The target is Hcp from a Candidatus Rokubacteria bacterium, the protein that forms the tube of the type VI secretion system. The site is a stretch of strands rich in alanine, serine and threonine, bordered by loops, and the binder is a nanobody of 121 residues.

Target sequence: MAESIWIKVDGCKGEATDSKHTDEIDVDTWHWGLAAPIDPAGTGLSAGETTASALTVSKTFDMASPNLILFCASQKPLGKVVLTQRKRGDSPIENVKITMENAVVASVQDSGSGDGVPVTESVAFAFTGVSIEYTPQKDDGTAGAAVTAGWDFAKNQKK

Starting nanobody: QVQLVESGGGSVQAGGSLRLSCAASGYTRLILLMAWFRQAPGKGDERVAVIITFTGDTNYADSVKGRFTISQDNAKNTVYLQMNSLKPEDTALYYCASFYLTPSLIHERNWGQGTQVTVSS

Structure prediction before any mutation:
């Protein structure tokens, strides 16, 4: 299945060859979660406090990896970091776009072995805000209207 | 343990100035931003100022813009709130918050206990 995921980090060239994502970073998987803590006693004091994980990607070690390691060590401000996922099919569309605001590389973990498999890498991004865009595919294969939502954790409000 | 300790509150006449401090300790992990909030009697919490710690970018509530300034001293892991041209409606409990990443890669908030500011006519 040729589903493609890319992450764009300004100043950090990857190996992607896709015509729309040239030199972006190829991503194998990503993980992210958001939860509102709920007080079972119903006091309301913890209600509405939203927590979010860092966004974690898994990838093969590539030309971006030394820069991502340096960005983590130096805590370099990255501004926006954009993850794009394309749905495969006869008329593929980019149906998920996640934009992280005020982003920084929070961790880089690499794993290598002598068994001939590529070095694997896990990269976590921290951020103060997130925007998620979903684009549905219509029955004729064209893109429908995008649905966007976002949260600004610096302001604890809708973007 | 992660801690935030505020200081610098007190009583002042309208038109006066105060400087609040918030010292962060026990953080062995990334702090993304610091913020000042206030809670006046009979009102909900208001976020008055925010600083993105690694860029220095700031944001202010409209009610304090031009009068309050947030700043930081990263060497001391401390943020400040300079409050000028104080008004009686600025009377509140002022407290700071941090937004940081845990070792488990979860964004969390921590809250200080606050310092009282009283502005008399």
């Amino acid at each position: 299945m040729a589903e493609s995921i890319w992450i764009k980090v300004d100043g950090c060239k990857g190996e992607a060859t896709d015509s729309k994502h040239t030199d972006e970073i190829d991503v194998d998987t990503w993980h992210w979660g958001l939860a509102a803590p709920i007080d079972p006693a119903g006091t309301g004091l913890s209600a509405g406090e939203t927590t979010a994980s860092a966004l974690t990607v898994s990838k093969t070690f590539d030309m971006a990896s030394p820069n991502l390691i340096l960005f983590c060590a130096s805590q370099k401000p990255l501004g926006k970091v954009v993850l794009t996922q394309r749905k495969r099919g006869d008329s593929p569309i980019e149906n998920v776009k996640i934009t992280m605001e005020n982003a920084v590389v929070a961790s880089v973990q690499d794993s290598g072995s002598g068994d001939g498999v590529p070095v694997t890498e896990s990269v976590a991004f921290a951020f103060t805000g997130v925007s998620i865009e979903y684009t549905p595919q219509k029955d004729d294969g064209t893109a429908g209207a995008a649905v966007t939502a976002g949260w600004d954790f610096a302001k604890n409000q809708k973007k | 343990q992660v801690q935030l300790v505020e200081s610098g509150g007190g009583s002042v006449q309208a038109g006066g100035s105060l400087r609040l401090s918030c010292a962060a300790s026990g953080y062995t992990r990334l702090i993304l931003l610091m913020a000042w909030f206030r809670q006046a009697p009979g009102k909900g919490d208001e976020r008055v100022a925010v600083i993105i710690t690694f860029t220095g970018d700031t944001n202010y509530a409209d009610s304090v813009k031009g009068r309050f300034t947030i700043s930081q001293d990263n060497a001391k892991n401390t943020v400040y709130l300079q409050m000028n041209s104080l008004k009686p409606e600025d009377t509140a409990l002022y407290y700071c918050a941090s937004f940081y990443l845990t070792p488990s890669l979860i964004h969390e908030r921590n809250w200080g206990q606050g310092t009282q500011v009283t502005v008399s006519s």

All structures here are predictions, and every verdict on binding comes from scoring them, with nothing measured. Numbering runs sequentially along each chain and follows no antibody scheme. Every mutation is in the nanobody, and each step is compared with the parent sequence, the best design so far.

What happens with L to I at position 33, in CDR1? Computed binding is essentially unchanged, and the parent sequence stays. Both side chains rest against the target's T128 and A154, so moving the branch point seems to matter little.

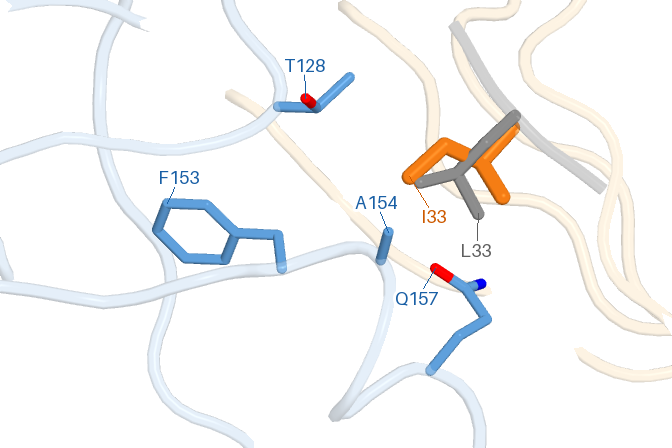
L to I at position 33 beside target T128 and A154, with the old side chain gray, the new one orange and target residues blue. Only one of the repeated predictions is pictured each time, with dashes for its possible hydrogen bonds; the text goes by what most predictions agree on, which may be fewer bonds.

How about L to F at position 30 in CDR1, with F to W at position 54 in CDR2? The pair is predicted to weaken binding and is dropped. F30 reaches target V104 and A106 where leucine only grazed the surface, and W54 adds target T128 to P77 and N102. However, the nanobody's framework W111 loses its hydrogen bond to target E49, so the extra bulk may disturb the fit elsewhere.

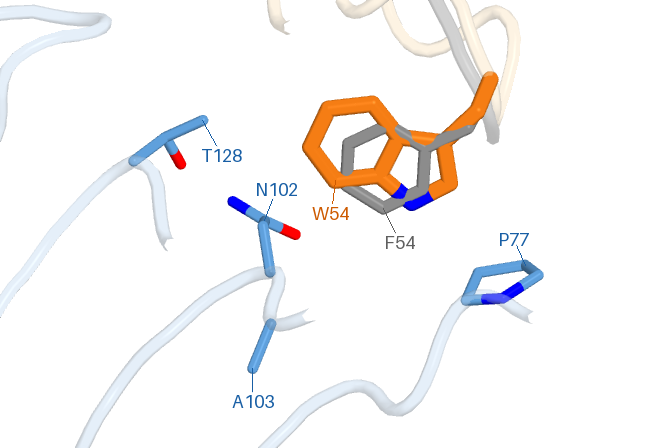
F to W at position 54, with target P77, N102 and T128.

What does H to M at position 107, in CDR3, do? It is predicted to strengthen binding and joins the parent sequence. Methionine keeps the backbone-to-backbone hydrogen bond with target A52 and the packing against A52, A126 and F127, while giving up histidine's other hydrogen bonds to the target backbone. A flexible, nonpolar chain probably suits this hydrophobic spot better than a polar ring.

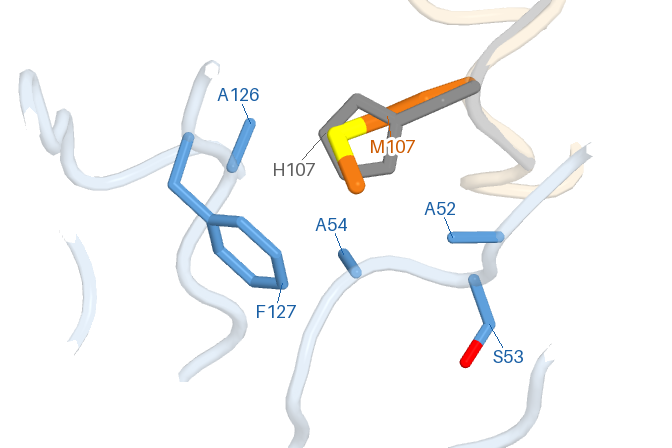
H to M at position 107, with target A52, A126 and F127.

Suppose we make L to Q at position 33 and L to M at position 101, in CDR3? Computed binding goes down, and neither is kept. Q33 touches target A154 but lets go of T128, while M101 trades target A106 for A126. A polar amide may be a poor substitute for leucine, though either mutation could be responsible.

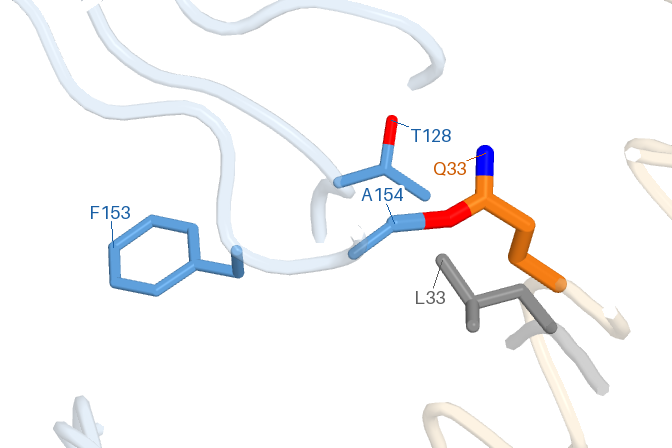
L to Q at position 33, with target T128, F153 and A154.

What follows from three CDR3 mutations, I to T at position 106, M to H at position 107 and R to K at position 109? This step is inferior by the score and is set aside. The smaller T106 no longer packs against target S53. H107 recovers its hydrogen bonds and K109 gains a salt bridge with target E49, but these polar gains evidently do not compensate, consistent with the earlier preference for methionine.

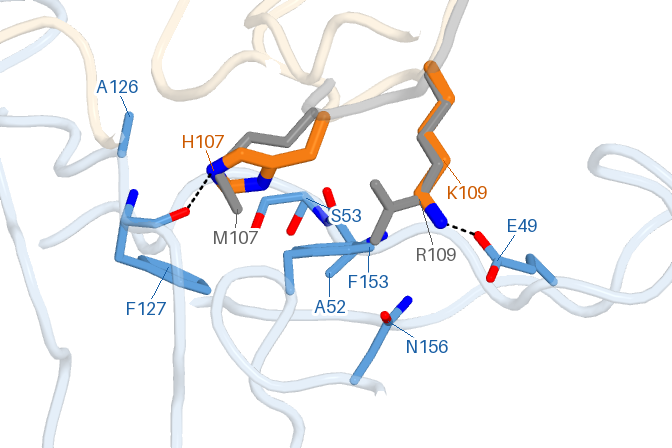
M to H at position 107 and R to K at position 109, with target E49, A52 and F127.

And M to I at position 107 alone? It is predicted to destabilize the complex, so methionine stays. Isoleucine holds the backbone bond to target A52 but loses the packing against A52, A126 and F127. Being hydrophobic is not enough: a shorter chain, branched near the backbone, probably cannot reach the same space.

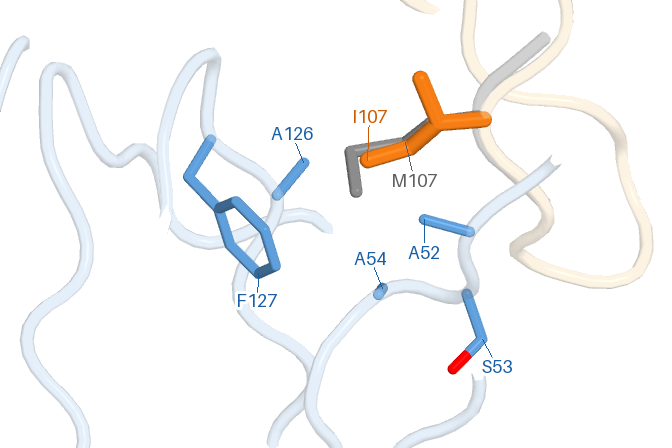
M to I at position 107, with target A52, A126 and F127.

What comes of L to D at position 33, T to I at position 55 in CDR2, and M to V at position 107? Computed binding falls sharply, and all three are discarded. The prediction finds no reliable placement for the nanobody, so we cannot read new contacts. A charge where leucine met target T128 and A154, and a short valine replacing methionine, are plausible causes; the effect of I55, where threonine met target P77, is unknown.

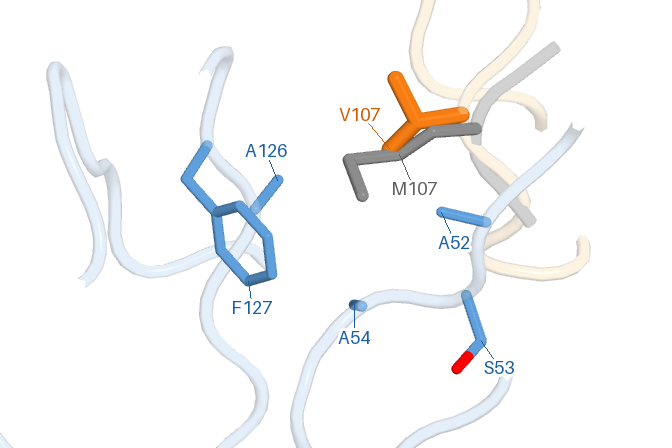
M to V at position 107, with target A52, A126 and F127.

How do F to Q at position 54, L to V at position 101 and I to Q at position 106 fare? They are level with the parent sequence by the score and are not adopted. Q54 keeps target P77 but loses N102, V101 only brushes target A106, and Q106 lies against target S53 as isoleucine did. The nanobody's L105 gains target A124, perhaps offsetting the losses.

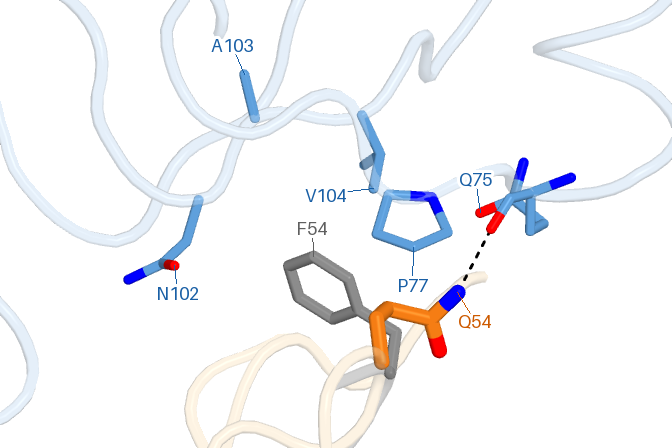
F to Q at position 54, with target P77, N102 and V104.

What if we combine L to F at position 33, T to S at position 55 and I to Q at position 106? This step is predicted to boost binding and becomes the parent sequence. F33 keeps target T128 and A154 and adds F153, bringing two aromatic residues together. S55 and Q106 preserve the contacts with target P77 and S53, respectively. The new ring is the likeliest contributor, although this step does not isolate it.

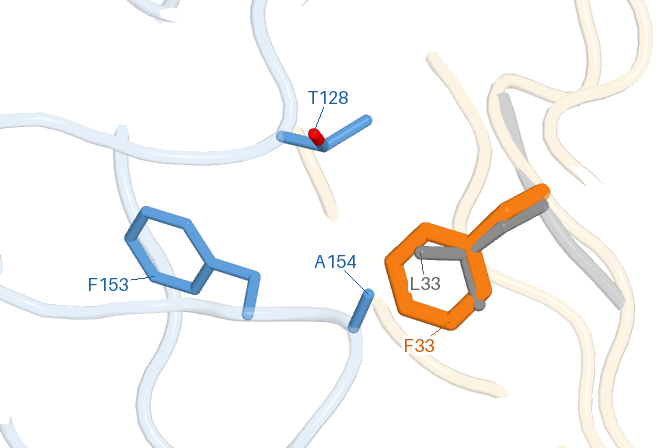
L to F at position 33, with target T128, F153 and A154.

Where do S to Q at position 55 and N to H at position 59, both in CDR2, lead with L to G at position 101? They are predicted to weaken binding greatly and are rejected. Q55 swaps packing on target P77 for a hydrogen bond to N102, H59 meets target K155, and G101 largely loses target A106. The nanobody also shifts, and its framework R47 releases target K155. Glycine may loosen CDR3, but all three mutations are suspects.

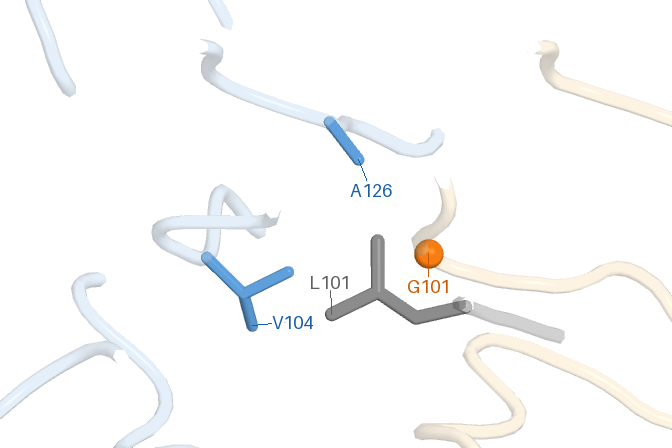
L to G at position 101 near target V104 and A126, with the old binder laid onto the new pose.

What about R to N at position 109 by itself? Computed binding goes down, and arginine stays. In this parent sequence, R109 forms a salt bridge with target E49, packs against E49 and N156, and hydrogen-bonds to the backbone of F153. Asparagine retains only the packing on E49, suggesting that length, charge or both matter.

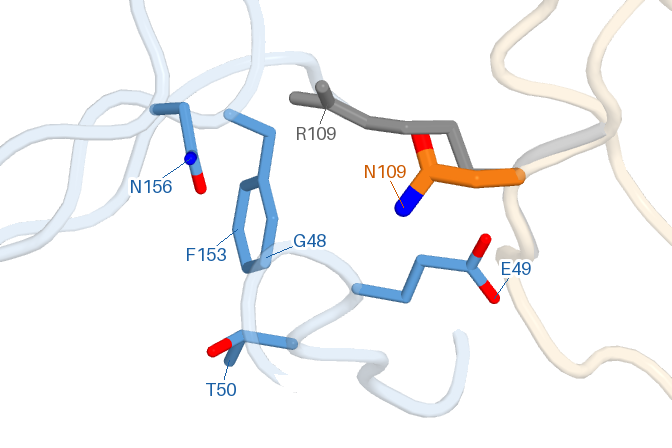
R to N at position 109, with target E49, F153 and N156.

How does the complex respond to F to L at position 33 with M to Q at position 107? The pair is predicted to diminish binding and is not kept. L33 gives up target F153. Q107 hydrogen-bonds to the backbone of target F127 and touches S53 and A126, but no longer packs on A52 or F127. Both mutations remove contact with an aromatic residue, which may explain the decline.

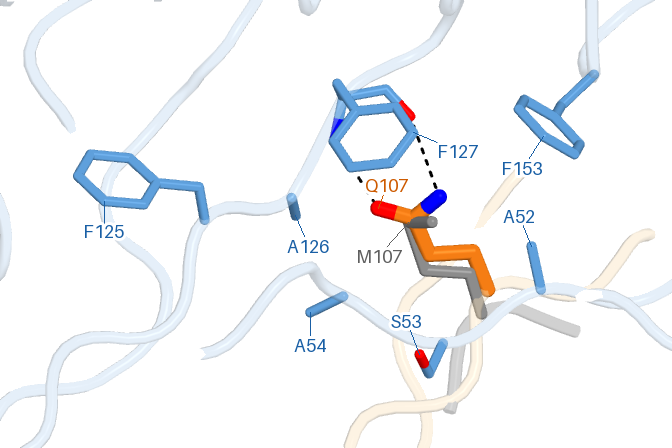
M to Q at position 107, with target A52, S53, A126 and F127.

What do F to Y at position 54 and L to N at position 105, in CDR3, bring? The result is superior by the score, and both enter the parent sequence. Y54 keeps the packing on target P77, N102 and V104 and adds a hydrogen bond to the N102 backbone. N105 preserves the backbone bond to target A54 and hydrogen-bonds to S107, which leucine merely touched. Each new polar group finds a partner, though their shares of the gain are unknown.

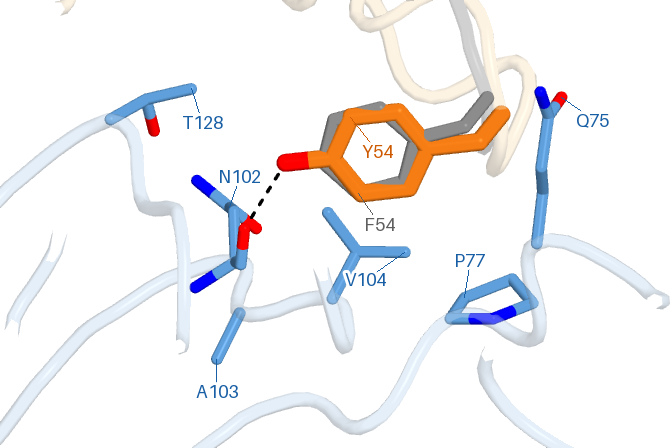
F to Y at position 54, with target P77, N102 and V104.

Now what of L to Y at position 101 with R to S at position 109? They are predicted to destabilize the complex and are dropped. Y101 leaves target A106 for A54 and A126, and S109 loses arginine's contacts with target E49 and Q157. The pose shifts, separating the nanobody's F33 from target T128 and its F99 from target F153. Either the bulky ring or the missing arginine could be behind this.

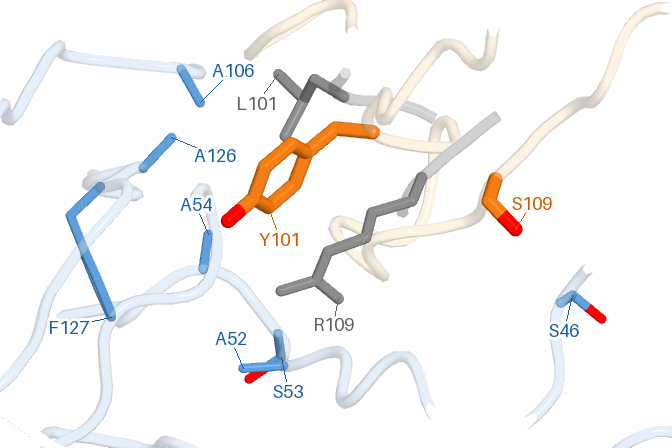
L to Y at position 101 and R to S at position 109, with target A54, A106 and A126.

Suppose we take F to L at position 33, L to V at position 101 and N to L at position 105? This design is inferior by the score, so the parent sequence stands. L33 loses target F153, and V101 scarcely reaches target A106. L105 packs on target S107 and A124 but cannot hydrogen-bond through its side chain. Several modest losses may be adding up.

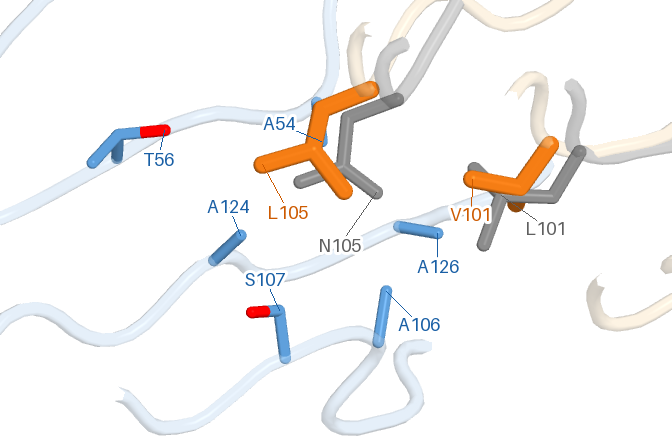
N to L at position 105 and L to V at position 101, with target A106, S107 and A124.

What happens with M to K at position 107 and E to D at position 108, also in CDR3? Computed binding drops steeply, and neither is retained. K107 keeps target A52 but loses A126 and F127, while D108 loses glutamate's faint touch on target T51. The nanobody's L30 and L32, in CDR1, shed contacts too. A charge in methionine's hydrophobic spot is the likelier cause, though it is not tested alone.

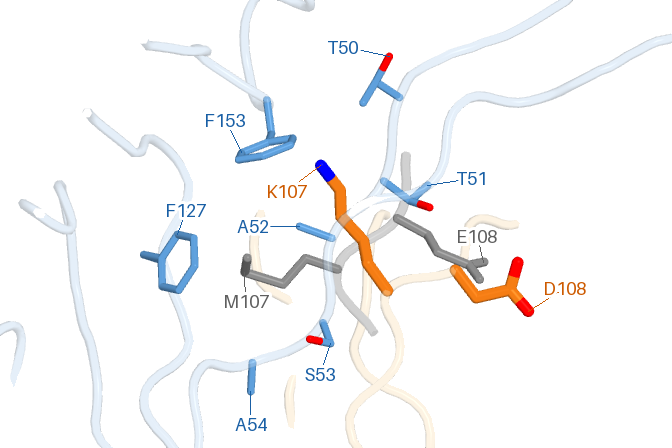
M to K at position 107 and E to D at position 108, with target T51, A52 and F127.

How about R to E at position 29, in CDR1, with N to G at position 105? The pair is predicted to weaken binding and is set aside. E29 loses arginine's hydrogen bond to the backbone of target A106, and G105 keeps the backbone bond to target A54 but has nothing to offer S107. Nonpolar contacts from the nanobody's L32 and L101 also fade, suggesting a looser fit.

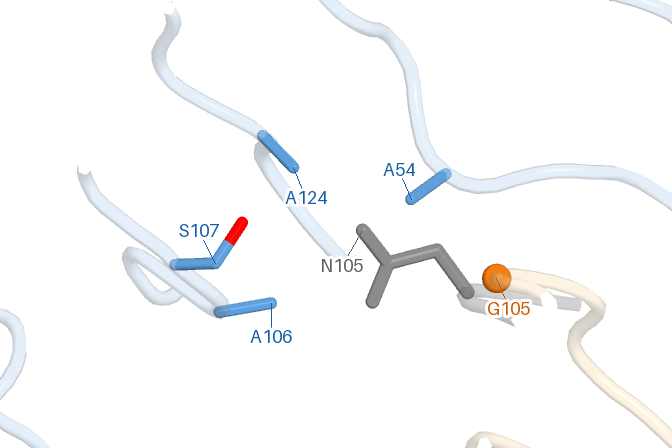
N to G at position 105, with target A54, S107 and A124.

And N to K at position 105 on its own? It is predicted to diminish binding, so asparagine remains. Lysine keeps the backbone bond to target A54 and packs against A124, but loses the hydrogen bond to S107. With glycine and leucine, this suggests that a short amide suits the neighboring serine.

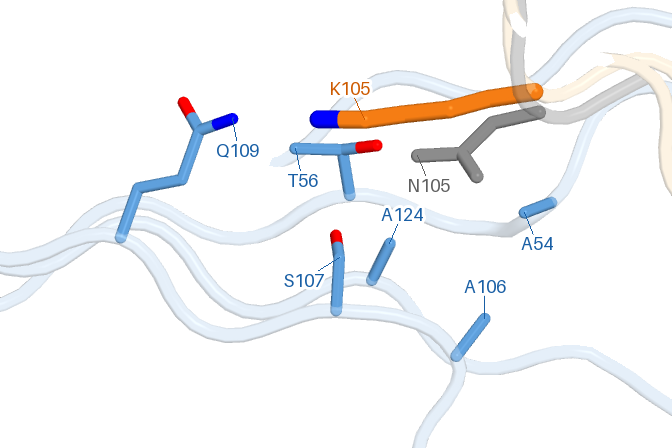
N to K at position 105, with target A54, S107 and A124.

The best design overall carries F33, Y54, S55, N105, Q106 and M107. It is far superior to the start by the score, and its interface is predicted with confidence.

Its sequence: QVQLVESGGGSVQAGGSLRLSCAASGYTRLILFMAWFRQAPGKGDERVAVIITYSGDTNYADSVKGRFTISQDNAKNTVYLQMNSLKPEDTALYYCASFYLTPSNQMERNWGQGTQVTVSS

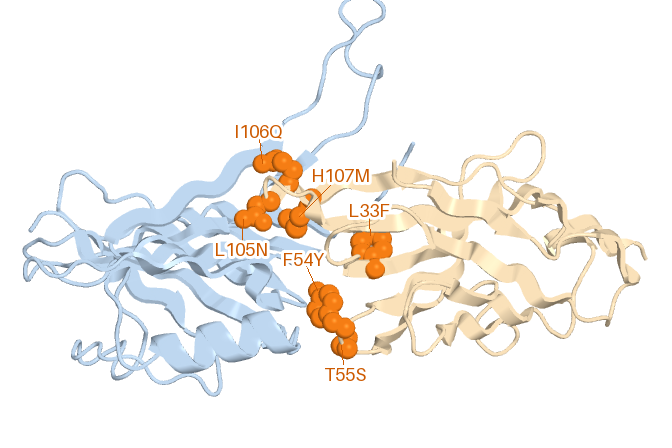
The whole final complex, with the target pale blue, the nanobody pale orange and the side chains that differ from the start as orange spheres.

So what does this target want? The predictions favor a CDR3 that pairs its backbone with target A52 and A54, with a long, unbranched, nonpolar side chain at nanobody position 107 against target A126 and F127. They favor asparagine at position 105 for target S107 and arginine at position 109 near target E49. With less certainty, since these mutations come in combinations, they favor phenylalanine at position 33 against target F153, tyrosine at position 54 over target P77 and N102, and leucine at position 101 on target A106. Position 106 appears to accept either isoleucine or glutamine.

The predictions argue against branched, polar or charged residues at position 107, short side chains at position 109 and lysine at position 105, and more tentatively against polar residues at position 33 and glycine or tyrosine at position 101. On this surface, they tend to reward added hydrogen bonds when the nonpolar packing is preserved.